# Exploring a nanobody against a DUF721 protein

The target is a DUF721 domain-containing protein from Bacteroidota.

Target sequence: MRRKNTQRLAEVLDEVLKNQQLRGKLNETAAIRLWPEVVGKALAEHTDNLYFKHSVLHVHVKSAIIRNELMLIRPQLLKRLNEKIGSQAVKNIMLH

Starting nanobody, numbered sequentially along the chain: EVQLVESGGGLVQAGGSLRLSCVASGIDIDEFAMAWYRQPPGNERDWVATIFEEDTIYADSVKGRFTVSRDNAKNTLYLQMNSLEPEDTATYYCWDINHEIWGQGTLVTVSS

Structure prediction before any mutation:
């Protein structure tokens, strides 16, 4: 009885941890997928090499003037992106 | 197709005011961020202000004197310039970040 309950608890904890890792990956994918909706499709074509690292969305922007403008509005971009994801998955946006 | 047309520039005395207009066609001015830039004679284009959603961000040199607003029904972006100084003399441009489109510019001359 006790050995069975201990095994059951370990199985539940494993499932919880696996679900948290899956949610993390889904949030990372959502952040990248939703970027064009945040900035618009035309601007999204000037941004590329999007990747997620340590809760930061990395975006490569070839145009210096566009990169500078996105830096100015970065707090609003972050807010809109997390609103569209439905969670605070993105802690910052880094523009390269 | 996409066009931005600035107007409202002119000659004004120091301490005066002007309101610039930027009429857009082919895009909606509330689609993404819009900006004002200016180019003083013989100098590089300088950033003035950016509007995105309900937030407006200003260069330190114009903060408190310039105000950006828009009229979505007229698809028009405005720059209200108060307490103008000779250093504000420049050709003013509106800029659509999303499509990288510049207007033709409108000249503002502030005499001392």
């Amino acid at each position: 009885m006790r050995r069975k309950n201990t095994q059951r608890l370990a199985e539940v904890l494993d499932e919880v941890l696996k679900n948290q890792q899956l949610r993390g990956k889904l949030n990372e994918t959502a952040a990248i997928r939703l970027w064009p909706e945040v900035v618009g499709k035309a601007l999204a074509e000037h941004t590329d090499n999007l990747y997620f690292k340590h809760s930061v969305l990395h975006v490569h922007v070839k145009s210096a003037i566009i990169r500078n403008e996105l830096m100015l509005i970065r707090p609003q971009l972050l807010k809109r992106l997390n609103e569209k994801i439905g969670s605070q998955a993105v802690k910052n946006i880094m523009l390269h | 197709e996409v066009q931005l047309v600035e107007s409202g520039g002119g000659l004004v005395q120091a301490g005066g005011s002007l309101r610039l207009s930027c009429v857009a066609s082919g895009i909606d001015i509330d689609e993404f961020a819009m900006a004002w830039y200016r180019q003083p004679p013989g100098n590089e284009r300088d950033w003035v202000a950016t509007i995105f959603e309900e937030d407006t961000i200003y260069a330190d040199s114009v903060k408190g004197r310039f105000t950006v607003s828009r009229d979505n029904a007229k698809n028009t972006l405005y720059l209200q310039m108060n307490s103008l100084e000779p250093e504000d003399t420049a050709t003013y441009y509106c800029w659509d970040i999303n499509h990288e489109i510049w207007g033709q510019g409108t000249l503002v001359t502030v005499s001392s």

All structures and binding effects described here are computed, and none is measured.

## 1. Phe32→Ile

What happens when the nanobody's Phe32, in CDR1, becomes isoleucine?

Prediction: The mutation is expected to hurt. Phe32 rests on a hydrophobic patch formed by target Val39, Leu43, Leu70, Ile73 and Leu77. The variant cannot be placed reliably, perhaps because isoleucine is too small to span that patch.

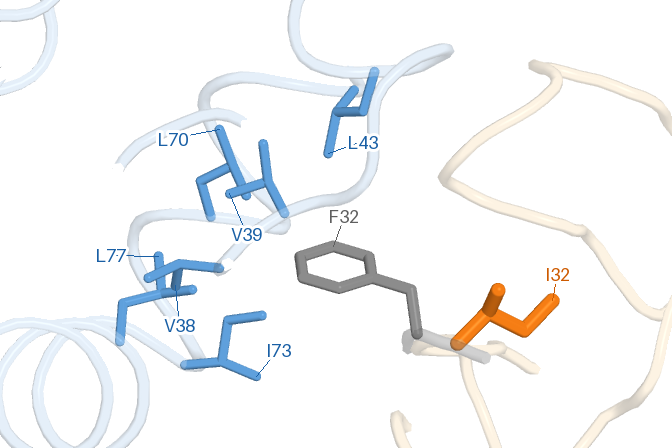
Phe32→Ile overlaid on the earlier pose, with the old side chain gray, the new one orange and target residues, including Val39, Leu43 and Ile73, blue. Throughout, dashed lines are the polar contacts of just the one model drawn; only those that persist from model to model count as bonds in the text.

## 2. His99→Asn

How does asparagine compare with His99 in CDR3?

Prediction: Binding is expected to stay about the same. Histidine lies against target Ala42, whereas the smaller asparagine only grazes it, apparently at little cost here. The starting sequence remains the working design.

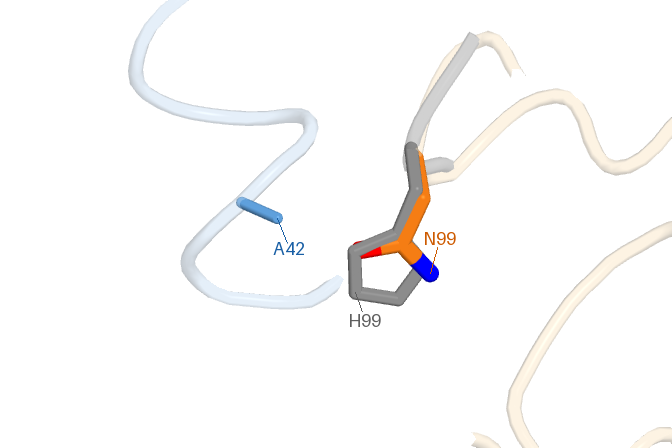
His99→Asn beside target Ala42.

## 3. Phe32→Tyr, Phe52→Leu, Ile57→Leu

What comes of a CDR1 tyrosine and two CDR2 leucines?

Prediction: This variant is predicted to bind far worse, and its placement is uncertain. In the working design, Phe52 covers target Ile73, Gln76 and Leu77, and Ile57 meets target Leu72. Removing the ring at 52 or burying a hydroxyl at 32 could be costly, but the effects cannot be separated.

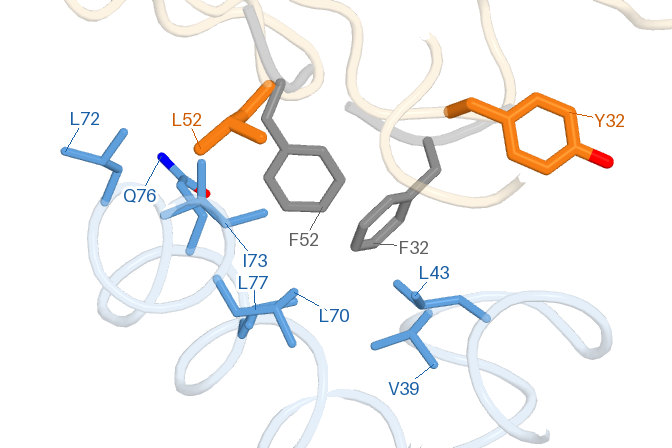
Phe32→Tyr and Phe52→Leu overlaid on the earlier pose, near target Val39, Ile73 and Leu77.

## 4. Ile29→Leu, Phe32→Ile, Glu100→Ala

How does isoleucine at 32 fare alongside two other mutations?

Prediction: The combination is expected to hurt, and no dependable complex emerges. Ile29 has no lasting target contact, while Glu100 hydrogen-bonds to target His46 and touches Ile66. Alanine cannot make that bond, although Phe32→Ile alone may explain the decline.

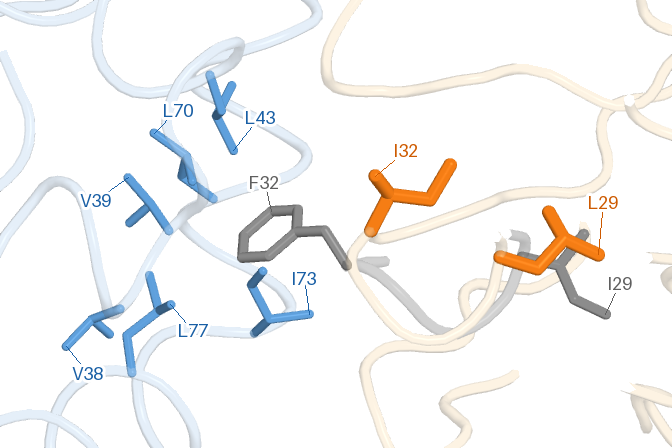
Phe32→Ile and Ile29→Leu, with target Val39, Leu43 and Leu70.

## 5. Trp95→Met

What if methionine replaces Trp95 in CDR3?

Prediction: The mutation is predicted to boost binding greatly. Tryptophan contacts target Ile65, Ile66 and Glu69, but methionine keeps only Ile65, which the nanobody's Tyr37 stops touching. These losses do not explain the gain, though a slim, flexible side chain may fit more easily than a rigid double ring. Met95 enters the working design.

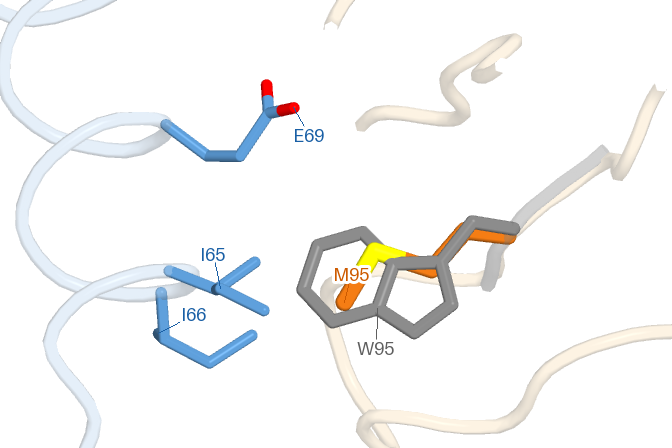
Trp95→Met beside target Ile65, Ile66 and Glu69.

## 6. Thr50→Ile, Ile97→Arg, Asn98→Arg

What do a CDR2 isoleucine and two CDR3 arginines do?

Prediction: They are predicted to diminish binding sharply, leaving no trustworthy pose. Thr50 hydrogen-bonds to target Glu69, Ile97 leans on that same residue, and Asn98 bonds to the target backbone at Val39 and Leu43. Isoleucine lacks threonine's hydroxyl, and two long, charged side chains may suit this largely nonpolar surface poorly.

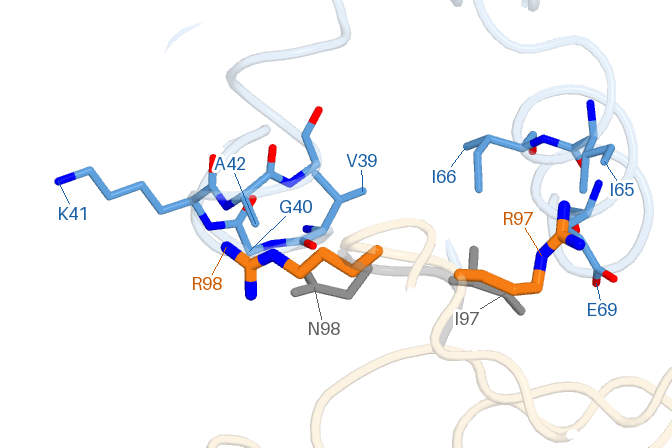
Ile97→Arg and Asn98→Arg overlaid on the earlier pose, near target Val39, Leu43 and Glu69.

## 7. Phe52→Pro, Asp55→Met, Asn98→Asp

How do proline and methionine in CDR2 combine with aspartate in CDR3?

Prediction: Binding is expected to be far worse, with the nanobody's position unresolved. Phe52 ordinarily spans target Ile73, Gln76, Leu77 and Arg80, and Asp55 hydrogen-bonds to target Gln76. The variant gives up that aromatic ring and polar group while adding a charge at 98, and any of these could contribute.

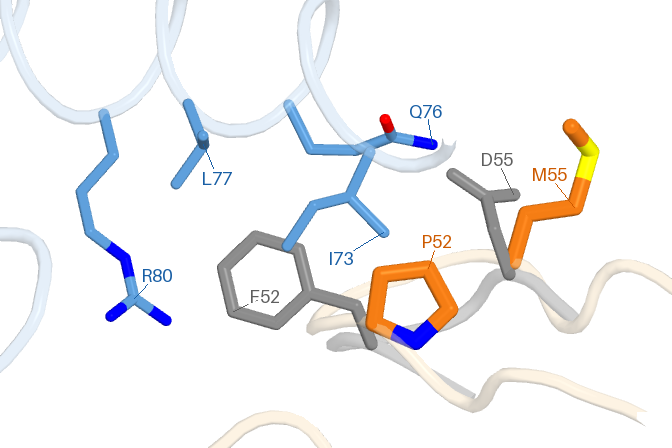
Phe52→Pro and Asp55→Met overlaid on the earlier pose, near target Ile73, Gln76 and Arg80.

## 8. Asn98→Trp

What is the effect of tryptophan at 98?

Prediction: It is expected to hurt badly. Trp98 retains the hydrogen bonds to the target backbone and adds packing against Val39, Leu43 and Leu70. However, the nanobody's Phe32 loses target Leu43, Leu70 and Ile73, suggesting that the two aromatic side chains compete for one patch.

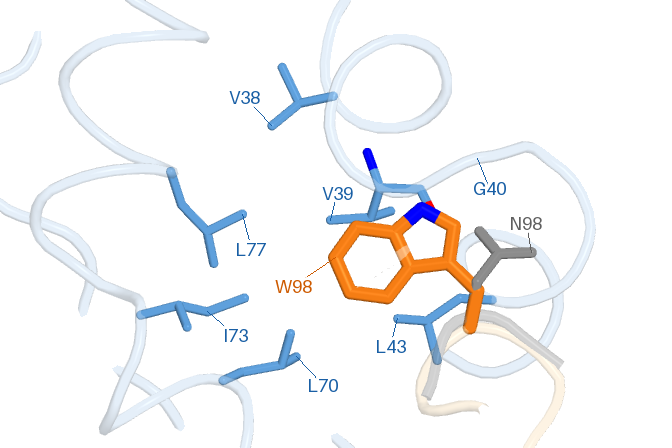
Asn98→Trp among target Val39, Leu43 and Leu70.

## 9. Phe32→Tyr, Thr50→His, Glu100→Tyr

What if each CDR receives a polar aromatic residue?

Prediction: The variant is predicted to bind much worse and has no reliable placement. It alters the ring on the hydrophobic patch and replaces two hydrogen-bonding residues: Thr50, paired with target Glu69, and Glu100, now paired with target Ser63. Crowding is plausible, since all three side chains grow.

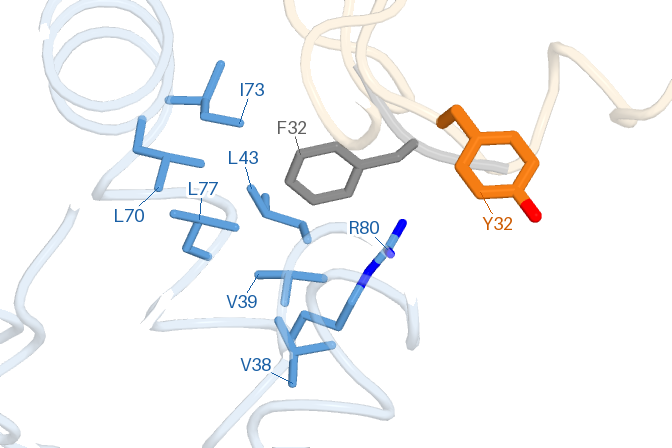
Phe32→Tyr overlaid on the earlier pose, near target Val39, Leu70 and Leu77.

## 10. Glu31→Trp

How does the nanobody respond to tryptophan at 31 in CDR1?

Prediction: A large loss of binding is expected, and the bound arrangement becomes uncertain. Glu31 has no persistent contact with the target, so the contacts offer no explanation.

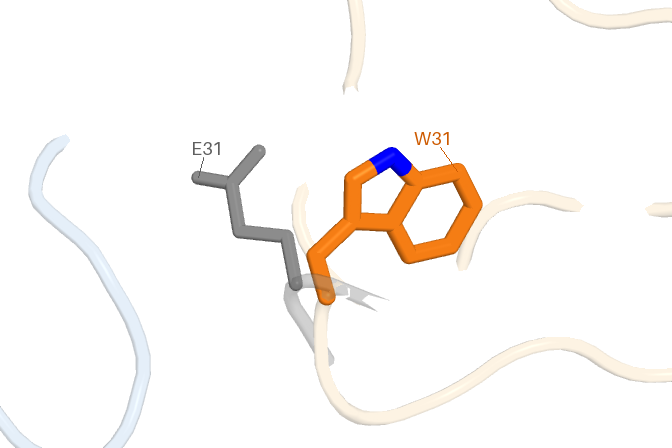
Glu31→Trp overlaid on the earlier pose, with no target residue close enough to draw.

## 11. Phe32→Pro, Phe52→Trp, Glu100→Val

What follows from proline at 32, a larger ring at 52 and valine at 100?

Prediction: Together they are predicted to diminish binding greatly. Pro32 does not engage the hydrophobic patch, Trp52 keeps the old contacts except target Arg80, and His99 leaves target Ala42. Val100 trades a bond to target Ser63 for contact with Leu43, keeping Ile66. The vacated patch is a likely cause, though it is not tested alone.

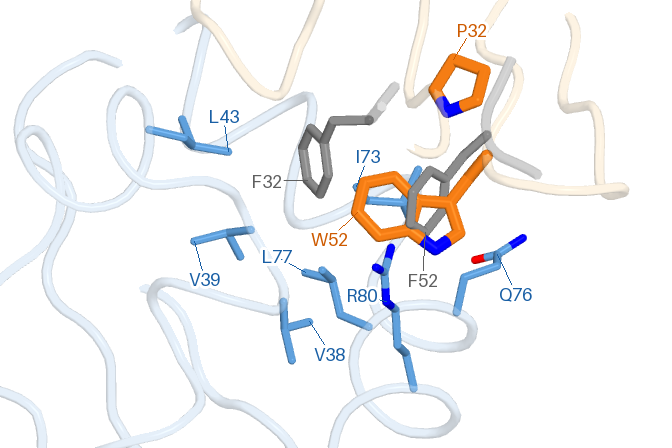
Phe52→Trp and Phe32→Pro, with target Val39, Ile73 and Gln76.

## 12. Ile97→Leu

Does moving a side-chain branch at 97 matter?

Prediction: The mutation is expected to help. Ile97 touches only target Glu69, whereas leucine also reaches Ile66, suggesting a better fit at the same size. Nearby, Met95 moves from target Ile65 to Ile66 and Glu69. Asn98 gains a hydrogen bond to the backbone of target Ala42, while Asp55 loses its bond to target Gln76. The working design now carries Met95 and Leu97.

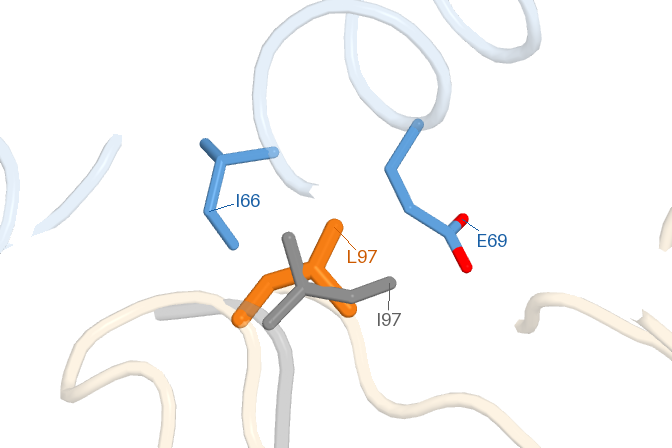
Ile97→Leu beside target Ile66 and Glu69.

## 13. Asn98→Phe

What does phenylalanine do at 98?

Prediction: This variant is predicted to bind far worse, without a dependable pose. Asn98 sits against target Gly40 and hydrogen-bonds to the backbone of Ala42 and Leu43. A phenyl ring cannot make the amide's bonds and, as tryptophan appears to do, may compete with the nanobody's Phe32.

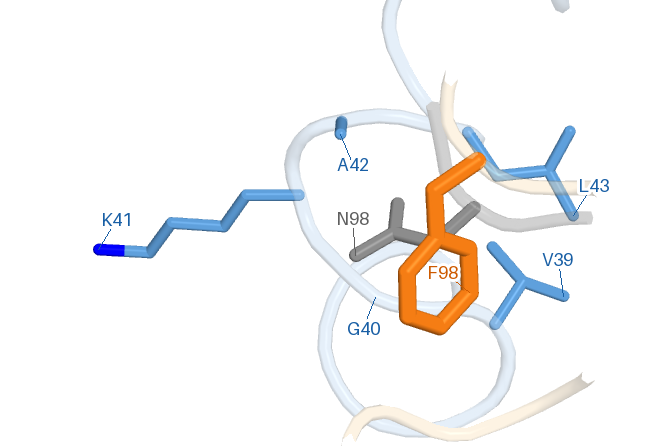
Asn98→Phe near target Gly40, Ala42 and Leu43.

## 14. His99→Asn

How does asparagine at 99 fare with Met95 and Leu97 present?

Prediction: This time it is expected to hurt. Contact with target Ala42 again dwindles, although Asp55 regains its bond to target Gln76. The contacts do not show why the same local loss matters more in this background. His99 stays.

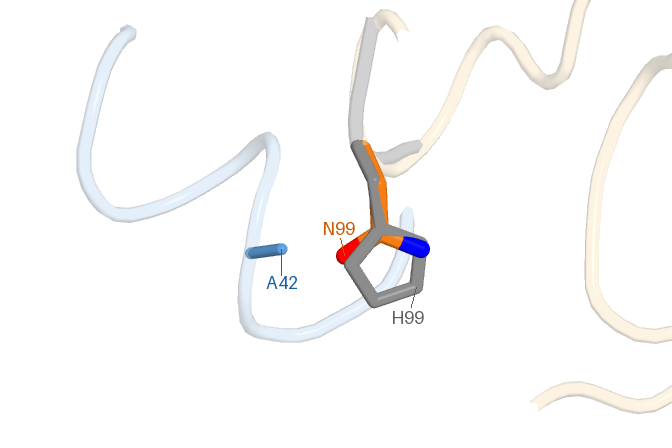
His99→Asn next to target Ala42.

## 15. Asn98→Asp

What if the amide at 98 becomes a carboxylate?

Prediction: The mutation is predicted to diminish binding steeply, and the complex cannot be modelled with confidence. Asparagine can donate side-chain hydrogen bonds to the target backbone around Ala42 and Leu43. Aspartate is similar in size but cannot donate, and its charge may be unfavorable near backbone carbonyls.

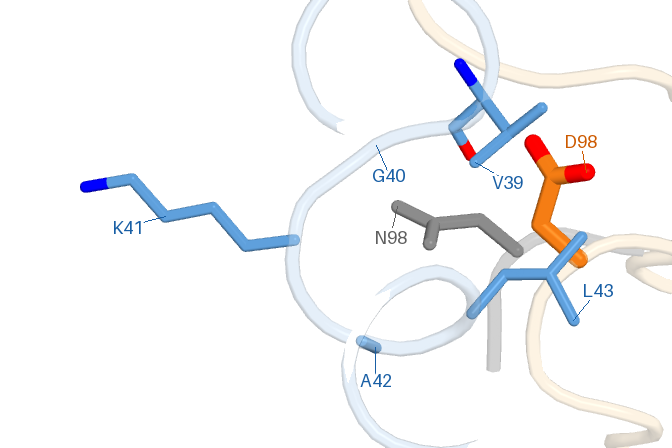
Asn98→Asp overlaid on the earlier pose, near target Gly40, Ala42 and Leu43.

## 16. Phe32→Glu, Asn98→Phe, Glu100→Val

What happens when phenylalanine at 98 comes with glutamate at 32 and valine at 100?

Prediction: The variant is predicted to bind better. The pose shifts, and Glu32 makes no sustained target contact. Phe98 takes over target Val39, Ile73 and Leu77 while keeping the backbone-to-backbone bond with Leu43. Val100 gives up the bond to target Ser63 and nestles against Leu43, His46 and Ile66. Among other adjustments, Tyr37 regains target Ile65, and Phe52 exchanges target Leu77 for Arg80.

Because Asn98→Phe alone is strongly disfavored, removing Phe32 plausibly makes room for the new ring, though Val100 may also contribute. All three mutations join the working design.

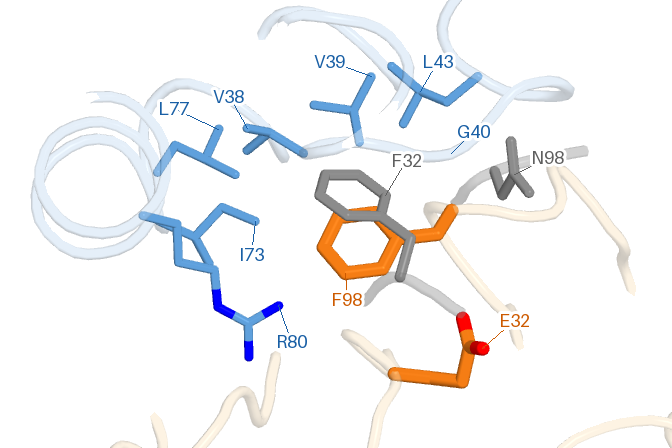
Asn98→Phe and Phe32→Glu, with target Val39, Leu43, Ile73 and Leu77.

## What does this target want from a binder?

The best design overall is variant 16, which carries Phe32→Glu, Trp95→Met, Ile97→Leu, Asn98→Phe and Glu100→Val. It is predicted to bind far better than the starting nanobody, with a confidently modelled interface.

Final sequence: EVQLVESGGGLVQAGGSLRLSCVASGIDIDEEAMAWYRQPPGNERDWVATIFEEDTIYADSVKGRFTVSRDNAKNTLYLQMNSLEPEDTATYYCMDLFHVIWGQGTLVTVSS

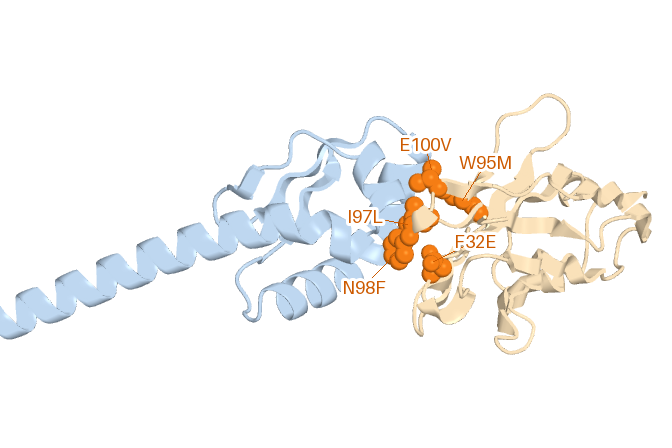
The final complex, with the target pale blue, the nanobody pale orange and side chains that differ from the start as orange spheres.

The predictions favor a single phenylalanine on the target's hydrophobic patch around Val39, Ile73 and Leu77, supplied from nanobody position 32 or, in the best design, 98. Beside it they favor nonaromatic, hydrophobic CDR3 side chains: Met95 on target Ile65, Leu97 on target Leu43, Ile66 and Glu69, and, with less direct evidence, Val100 by target His46.

The rest of the modelled interface relies on retained residues. Hydroxyl-bearing Tyr37 and Thr50 hydrogen-bond to target Glu69, Asp55 bonds to target Gln76, and Glu53 forms a salt bridge with target Arg80. Phe52 covers target Ile73, Trp47 and Ile57 meet target Leu72, and Trp102 rests on target Ile65.

The predictions argue against aromatic residues at both 32 and 98, shrinking Phe32 without a replacement ring, aspartate at 98, tryptophan at 31 and, depending on background, asparagine at 99. Mutations in CDR2 appear only in unfavorable combinations, so their individual costs remain unknown.